The starting design is a 78-residue helical minibinder that lays its first helix across the target, large ribosomal subunit protein uL11m from Pezizomycotina (possibly a single domain of it). All structures and binding outcomes here are computed predictions, not laboratory measurements.

Target sequence: MARNVLSKDQFVKLIVGAGQASPSPPVGPALGSKGVKSMDFCKEFNARTAHINTGVPIPARVTVRPDRSFSFELRTPTTTYLLLNAANVEPRKNRLRGAMNPGHDVCGKISLKHVYEIAKLKQTETRLSGLSLEGLCKSVMSQAKSIGIQVVP

Starting design: MSEEEKQEILYVVEDMIDDIVYFYNETEDEEYVVNVAKLMIKYNPEFEDEVKKALQEAVDNPEMYEEKIIEVFKKVLE

Predicted complex (target, then binder):
């Protein structure tokens, strides 16, 4: 008999589209290798993301315990996704391709109001709740520049 | 550098790594994703050291990610 023992918590980092979790890759292999029934994760993930537009990429941080139970924490979408969405740049297979020369090409525009809304959303995450809104806004603006999104007043 | 500024940089770095994962999941185009990631790093030197550190930590702890994603991270570090 194989001795497949978890001696401590295992961690898995996934990005899954809201409402779109299924036992196919990347979810099935990532969780199945740790003894988790991937369908149980998918059912719970899809239930917890049912209020979010389908396909919005949601970071999931999964903890697998030695007894093969699991829990997971959902985060807000990446700042790059939020910026592209605010700028009305539709997601595509090559969504970063529109800024092939970052710093020279502008692929979209957003307002300072959008920057504040994104920073406020990010501040709701426990790990970021201690950061100032001003500091988060600066970080959001730096990320906008890196992907060719112009911030206008 | 203040502790708040360091944490702000780490937040951006974590977002960038999540973007690499997401973009690979959407395209399954390793070469394209590696090239885009390298350009993002080159044009944003304020994040470079921390992004490379985080990618190396992921390569050193490969069980947290799919094997294909780890291969992408390795190539971004080349």
């Amino acid at each position: 008999m194989a001795r497949n023992v978890l001696s401590k918590d295992q961690f898995v980092k996934l990005i899954v589209g809201a409402g779109q979790a299924s036992p196919s890759p990347p979810v099935g292999p990532a969780l199945g290798s740790k003894g988790v029934k991937s369908m149980d994760f998918c059912k719970e993930f899809n239930a917890r993301t049912a209020h979010i537009n389908t396909g919005v990429p949601i970071p999931a941080r999964v903890t697998v315990r030695p007894d093969r139970s699991f829990s997971f924490e959902l985060r807000t979408p990446t700042t790059t996704y939020l910026l592209l969405n605010a700028a009305n740049v539709e997601p595509r297979k090559n969504r970063l391709r529109g800024a092939m020369n970052p710093g020279h090409d502008v692929c979209g525009k957003i307002s300072l109001k959008h920057v504040y809304e994104i920073a406020k959303l990010k501040q709701t995450e426990t790990r970021l709740s201690g950061l100032s809104l001003e500091g988060l806004c600066k970080s959001v603006m730096s990320q906008a520049k890196s992907i060719g999104i112009q911030v206008v007043p | 550098m203040s502790e708040e500024e360091k944490q702000e940089i780490l937040y951006v770095v974590e977002d960038m790594i999540d973007d690499i994962v997401y973009f690979y999941n959407e395209t399954e185009d390793e070469e394209y994703v590696v090239n885009v990631a390298k350009l993002m790093i080159k044009y944003n030197p304020e994040f470079e050291d921390e992004v490379k550190k985080a990618l190396q930590e992921a390569v050193d702890n490969p069980e947290m990610y799919e094997e294909k994603i780890i291969e992408v991270f390795k190539k971004v570090l080349e």

Along that helix, the binder's Glu14, Asp15 and Asp18 pair with positively charged target residues, while its Asp19 hydrogen-bonds to target Thr80. The binder's second helix and a later loop also reach the target. Each mutant is built on, and compared with, the best design so far, called the incumbent.

## Mutant 1

Q: Is E8M with D18E expected to increase affinity for the target?

A: Yes, an increase is expected, and this becomes the incumbent. In helix 1, Met8 rests against target Leu131 and Gly135, which glutamate only grazed. The longer Glu18 keeps the salt bridge to target Arg61 and adds Arg75. Either better hydrophobic contact or extra charge pairing could be responsible.

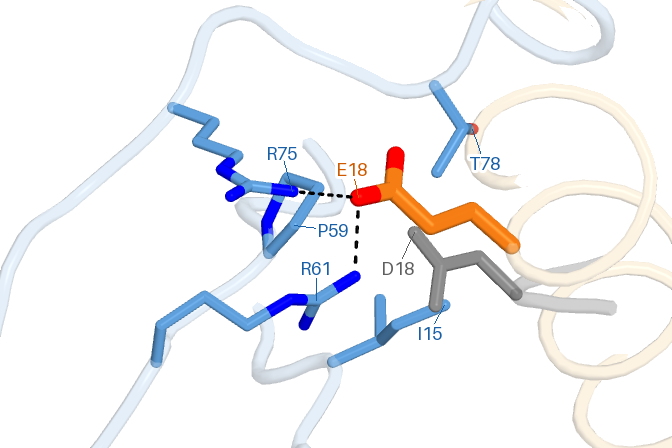
D18E near target Arg61 and Arg75, with the old side chain gray, the new one orange and target residues blue. The close-ups each come from a single predicted structure, whose polar contacts are dashed; the text goes by what most predictions agree on, which may be fewer bonds.

## Mutant 2

Q: True or false: the Y11F, F23L, E48A mutant would outperform the incumbent.

A: True, it is predicted to bind better, and all three mutations are kept. Binder Phe11 retains target Leu128, Leu131 and Leu136, a greasy patch that may prefer a ring without a hydroxyl. Binder Leu23 keeps only target Thr80 among phenylalanine's partners, and position 48 makes no lasting contact. No mutation can be credited alone.

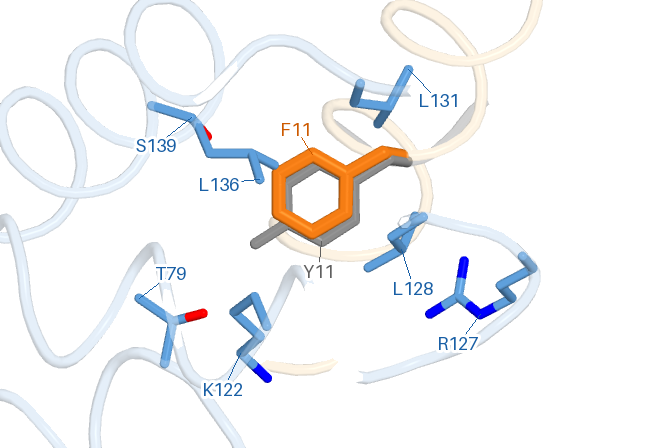
Y11F among target Leu128, Leu131 and Leu136.

## Mutant 3

Q: How is binding affected by D19A and M40L?

A: Hardly at all, by prediction, so the incumbent stays. Binder Ala19 loses hydrogen bonds to target Thr79, Thr80 and Gln143. New contacts, from binder Leu40 to target Ser146 and binder Asp15 to target Gln143, may compensate.

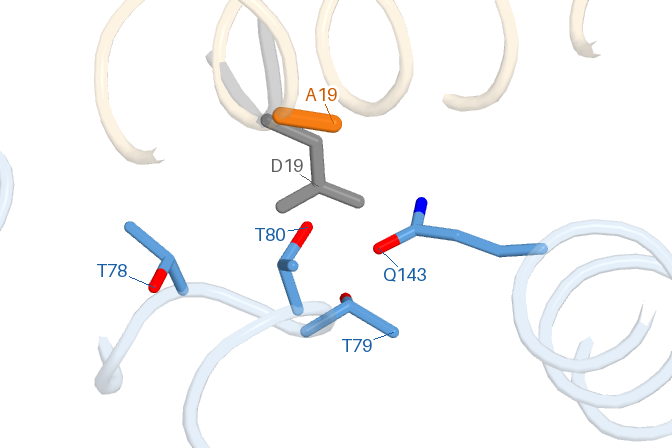
D19A beside target Thr79, Thr80 and Gln143.

## Mutant 4

Q: Are E4Y and V21M worth making?

A: Probably, yes. A gain in binding is predicted, and both carry forward. Binder Tyr4 adds packing against target Leu131 and Ser132, while binder Met21 extends from target Ile15 to Lys13 and Leu14. Broader surface coverage at either site may explain the gain.

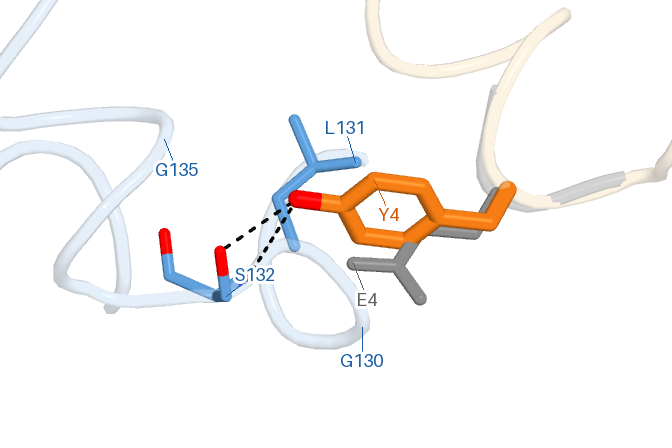
E4Y beside target Leu131 and Ser132.

## Mutant 5

Q: Are D19S, M21W and Y65W together expected to increase affinity?

A: No; a decrease is expected. Binder Ser19 loses the hydrogen bonds to the backbone of target Thr79 and Thr80, and loop residue Trp65 loses the one to target Lys13. Binder Trp21 adds bulk without new partners. Any of these could contribute.

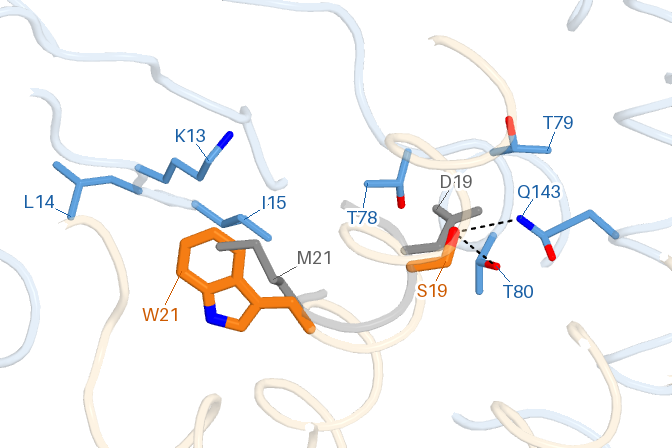
D19S and M21W with target Lys13, Ile15, Thr79 and Thr80.

## Mutant 6

Q: True or false: the Q7W, E26L, L39F mutant would outperform the incumbent.

A: False, it is predicted to underperform. Binder Leu26 reaches target Pro91 but cannot make glutamate's hydrogen bond to the target's Leu96 backbone. In helix 2, Phe39 loses target Gly103, while binder position 7 remains peripheral. The added hydrophobic surface apparently fails to repay these losses.

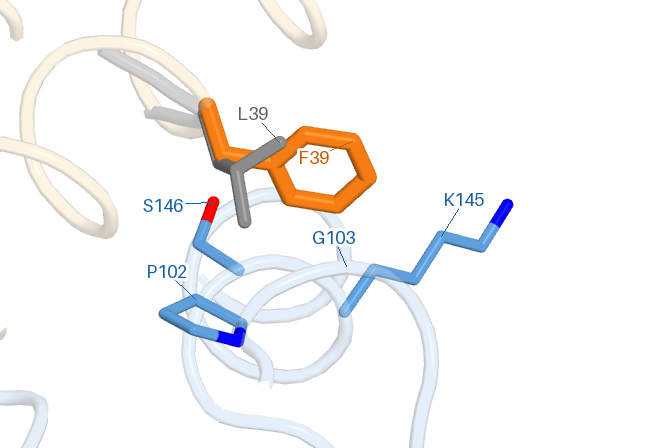
L39F near target Pro102, Gly103 and Ser146.

## Mutant 7

Q: How is binding affected by V36F, Y65F and E66L?

A: Negatively, by prediction. Binder Phe36 trades target Pro102 for Ser146 and Ile147, and binder Leu66 adds target Ala30. Binder Phe65 lacks the hydroxyl that bonded to target Lys13. Hydrogen bonds to target Arg95 and Leu96 also disappear, so lost polar contacts may be the cost.

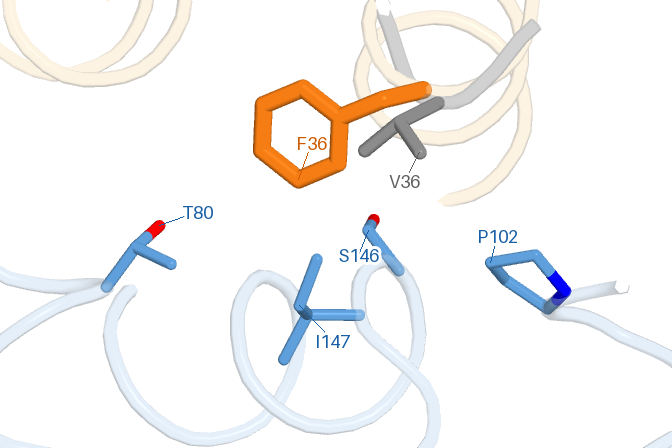
V36F near target Pro102, Ser146 and Ile147.

## Mutant 8

Q: Are D15Y and M64L worth making?

A: Probably not; binding is predicted to fall. Binder Tyr15 loses the hydrogen bond to target Thr79, suggesting that a bulky ring suits this polar spot poorly. Binder Leu64 keeps its backbone bond to target Lys13 but no longer lies against that residue.

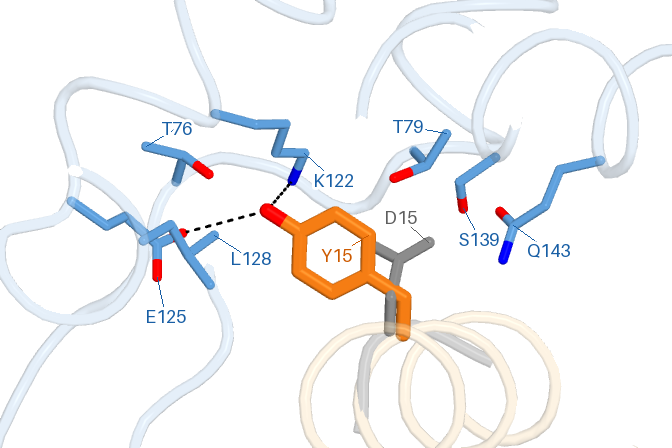
D15Y near target Thr79, Lys122 and Gln143.

## Mutant 9

Q: Is Y4T with E63D expected to increase affinity?

A: No; no change is expected. Binder Thr4 gives up tyrosine's hydrogen bonds to target Ser132, hinting that they are dispensable. Binder position 63 bonds to target Lys34 through its backbone, which aspartate supplies too.

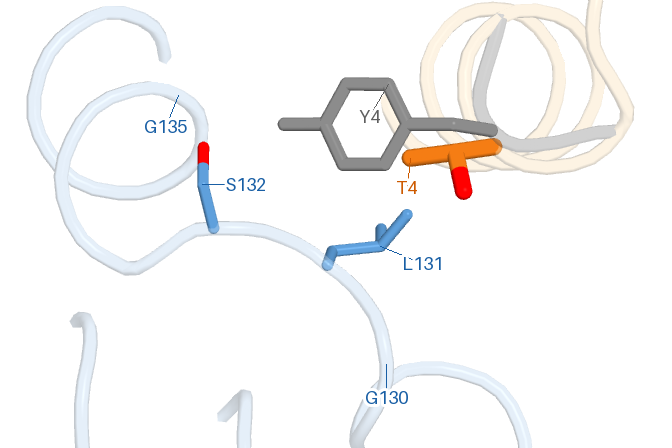
Y4T near target Gly130, Leu131 and Ser132.

## Mutant 10

Q: True or false: the Y4F, D19I mutant would outperform the incumbent.

A: False, it is predicted to bind far worse. Binder Phe4 loses target Ser132, and binder Ile19 sits against target Thr80 and Gln143 without aspartate's hydrogen bonds. Mutants 9 and 3 tolerate similar losses, so the trouble may be a branched, greasy side chain among polar groups, though D19I is not tested alone.

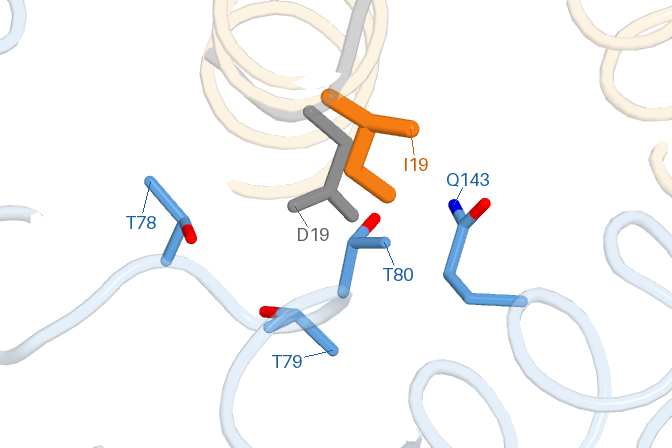
D19I beside target Thr79, Thr80 and Gln143.

## Mutant 11

Q: How is binding affected by E14W, Y22H and L23S?

A: Very negatively, by prediction. Binder Trp14 forfeits salt bridges to target Arg61, Arg75 and Arg127, plausibly a major cost. Binder His22 keeps tyrosine's neighbors and adds a hydrogen bond to target Thr78, while the smaller Ser23 only brushes target Thr80.

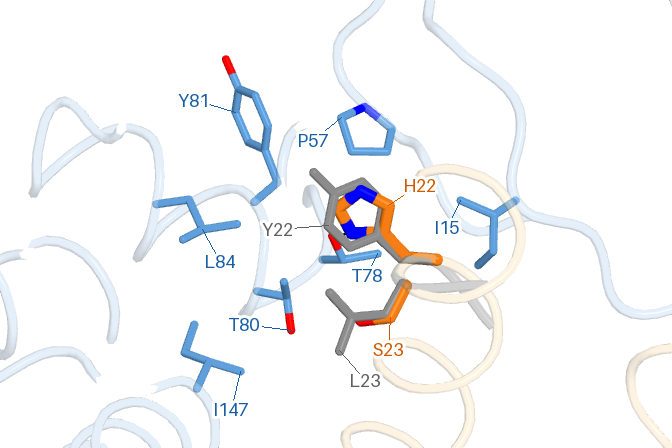
Y22H and L23S with target Pro57, Thr78, Thr80 and Tyr81.

## Mutant 12

Q: Are Y22I and E26D worth making?

A: Probably not; binding is predicted to fall steeply. Binder Ile22 gains target Ile15 but loses Thr80 and Tyr81, and binder Asp26 misses the hydrogen bond to target Leu96. Both replacements may simply be too short.

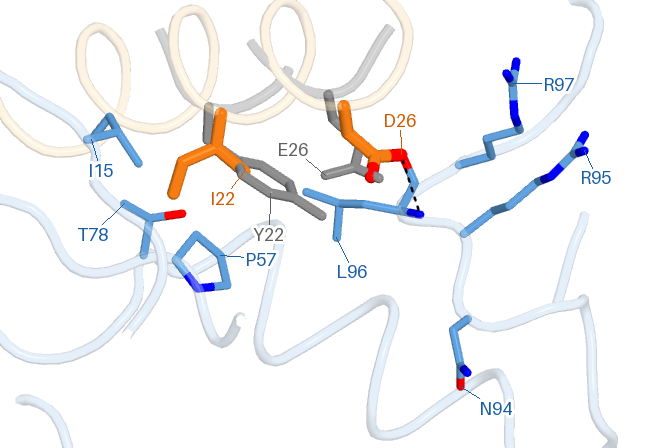
Y22I and E26D with target Ile15, Pro57, Thr78 and Leu96.

## Mutant 13

Q: Is T27L with N44H expected to increase affinity?

A: No; about the same affinity is expected. In a binder loop, His44 hydrogen-bonds to target Ser139 and meets Ser142 and Gln143, where asparagine hardly reached. Binder Leu27 loses a backbone bond to target Arg95, so the changes may cancel.

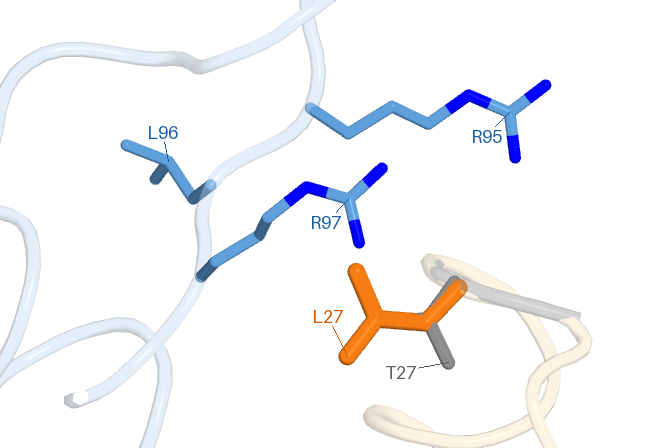
T27L beside target Arg95, Leu96 and Arg97.

## Mutant 14

Q: True or false: the M16I, E28R, Y32F mutant would outperform the incumbent.

A: False, the two are predicted to tie. Reversing the charge at binder position 28 breaks the salt bridge to target Arg95. Binder Phe32 exchanges a hydrogen bond to target Gly98 for contact with Leu96, and binder position 16 stays marginal. The lost bonds may contribute little.

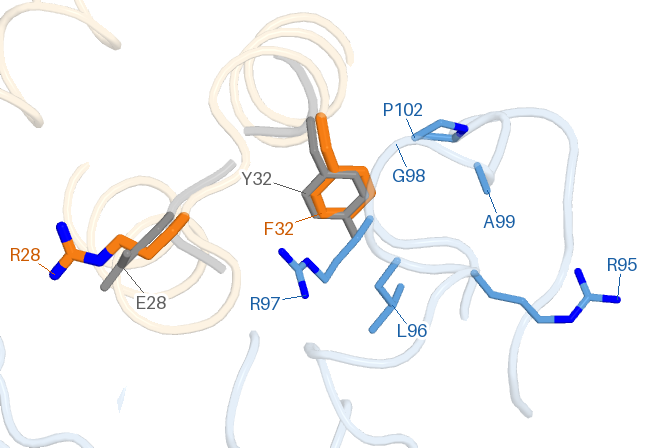
Y32F and E28R with target Arg95, Leu96, Gly98 and Pro102.

## Mutant 15

Q: How is binding affected by M8F and D29E?

A: It isn't, really, in the prediction. Binder Phe8 covers target Leu131 and Gly135 as methionine does, and binder Glu29 preserves the salt bridge to target Arg97. Similar chemistry seems to do the same job.

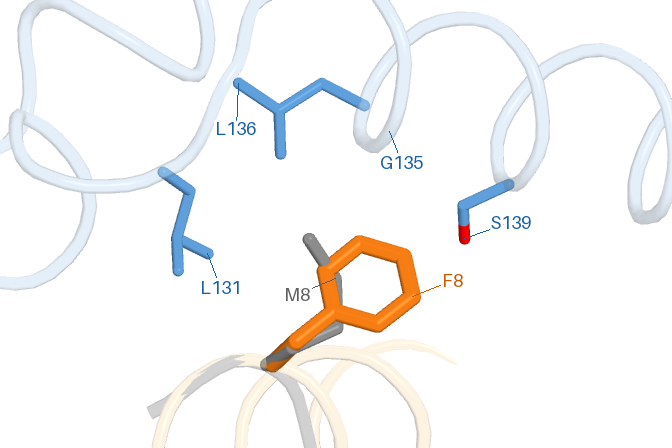
M8F beside target Leu131 and Gly135.

## Mutant 16

Q: Are E18N and N35H worth making?

A: Not for binding; no change is expected. The binder's neutral Asn18 loses the salt bridges to target Arg61 and Arg75 but still meets Ile15 and Pro59. In helix 2, His35 gains packing and a hydrogen bond with target Pro102, perhaps offsetting the loss.

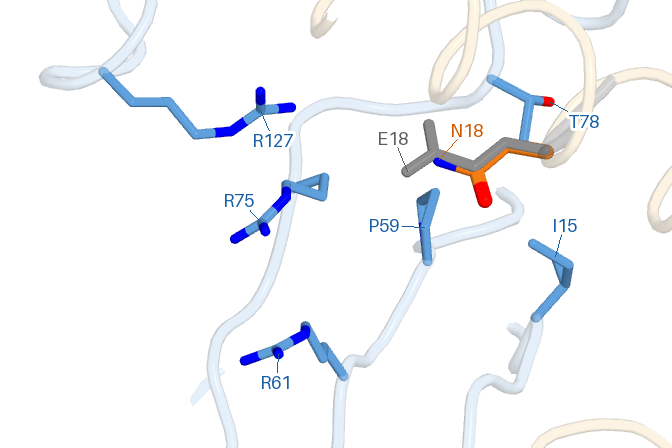
E18N near target Ile15, Pro59, Arg61 and Arg75.

## What the predictions favor

The best design is mutant 4, which carries E4Y, E8M, Y11F, D18E, V21M, F23L and E48A. It is predicted to bind far better than the starting design, with a confidently modelled interface.

Final design: MSEYEKQMILFVVEDMIEDIMYLYNETEDEEYVVNVAKLMIKYNPEFADEVKKALQEAVDNPEMYEEKIIEVFKKVLE

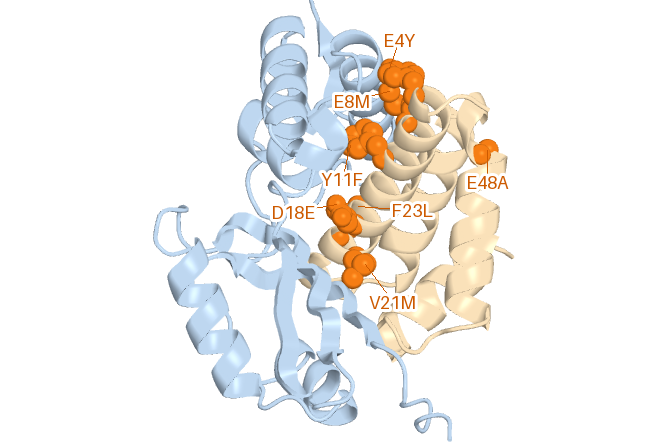
The final complex, with the target pale blue, the binder pale orange and side chains that differ from the start as orange spheres.

Because mutations come in groups, preferences at single positions are inferences. The predictions favor an interface carried by binder helix 1. It offers hydrophobic side chains at 8 and 11 to the patch around target Leu131, methionine at 21 to the strand bearing target Ile15, and tyrosine at 22 to target Pro57 and Tyr81. Between these sit the binder's acids: Glu14 and, less critically, Glu18 face the target's arginines, while Asp15 and Asp19 hydrogen-bond around target Thr79 and Thr80. Binder Glu26 and Tyr65 add hydrogen bonds that seem worth keeping, whereas positions 4, 28 and 63 appear more forgiving.

The predictions argue against bulky hydrophobic residues at binder positions 14, 15 and 19, shortening 22 and 26 together, and possibly phenylalanine at 36 or 39. They favor adding hydrophobic contact where the target is already greasy while preserving the acids that meet its polar center.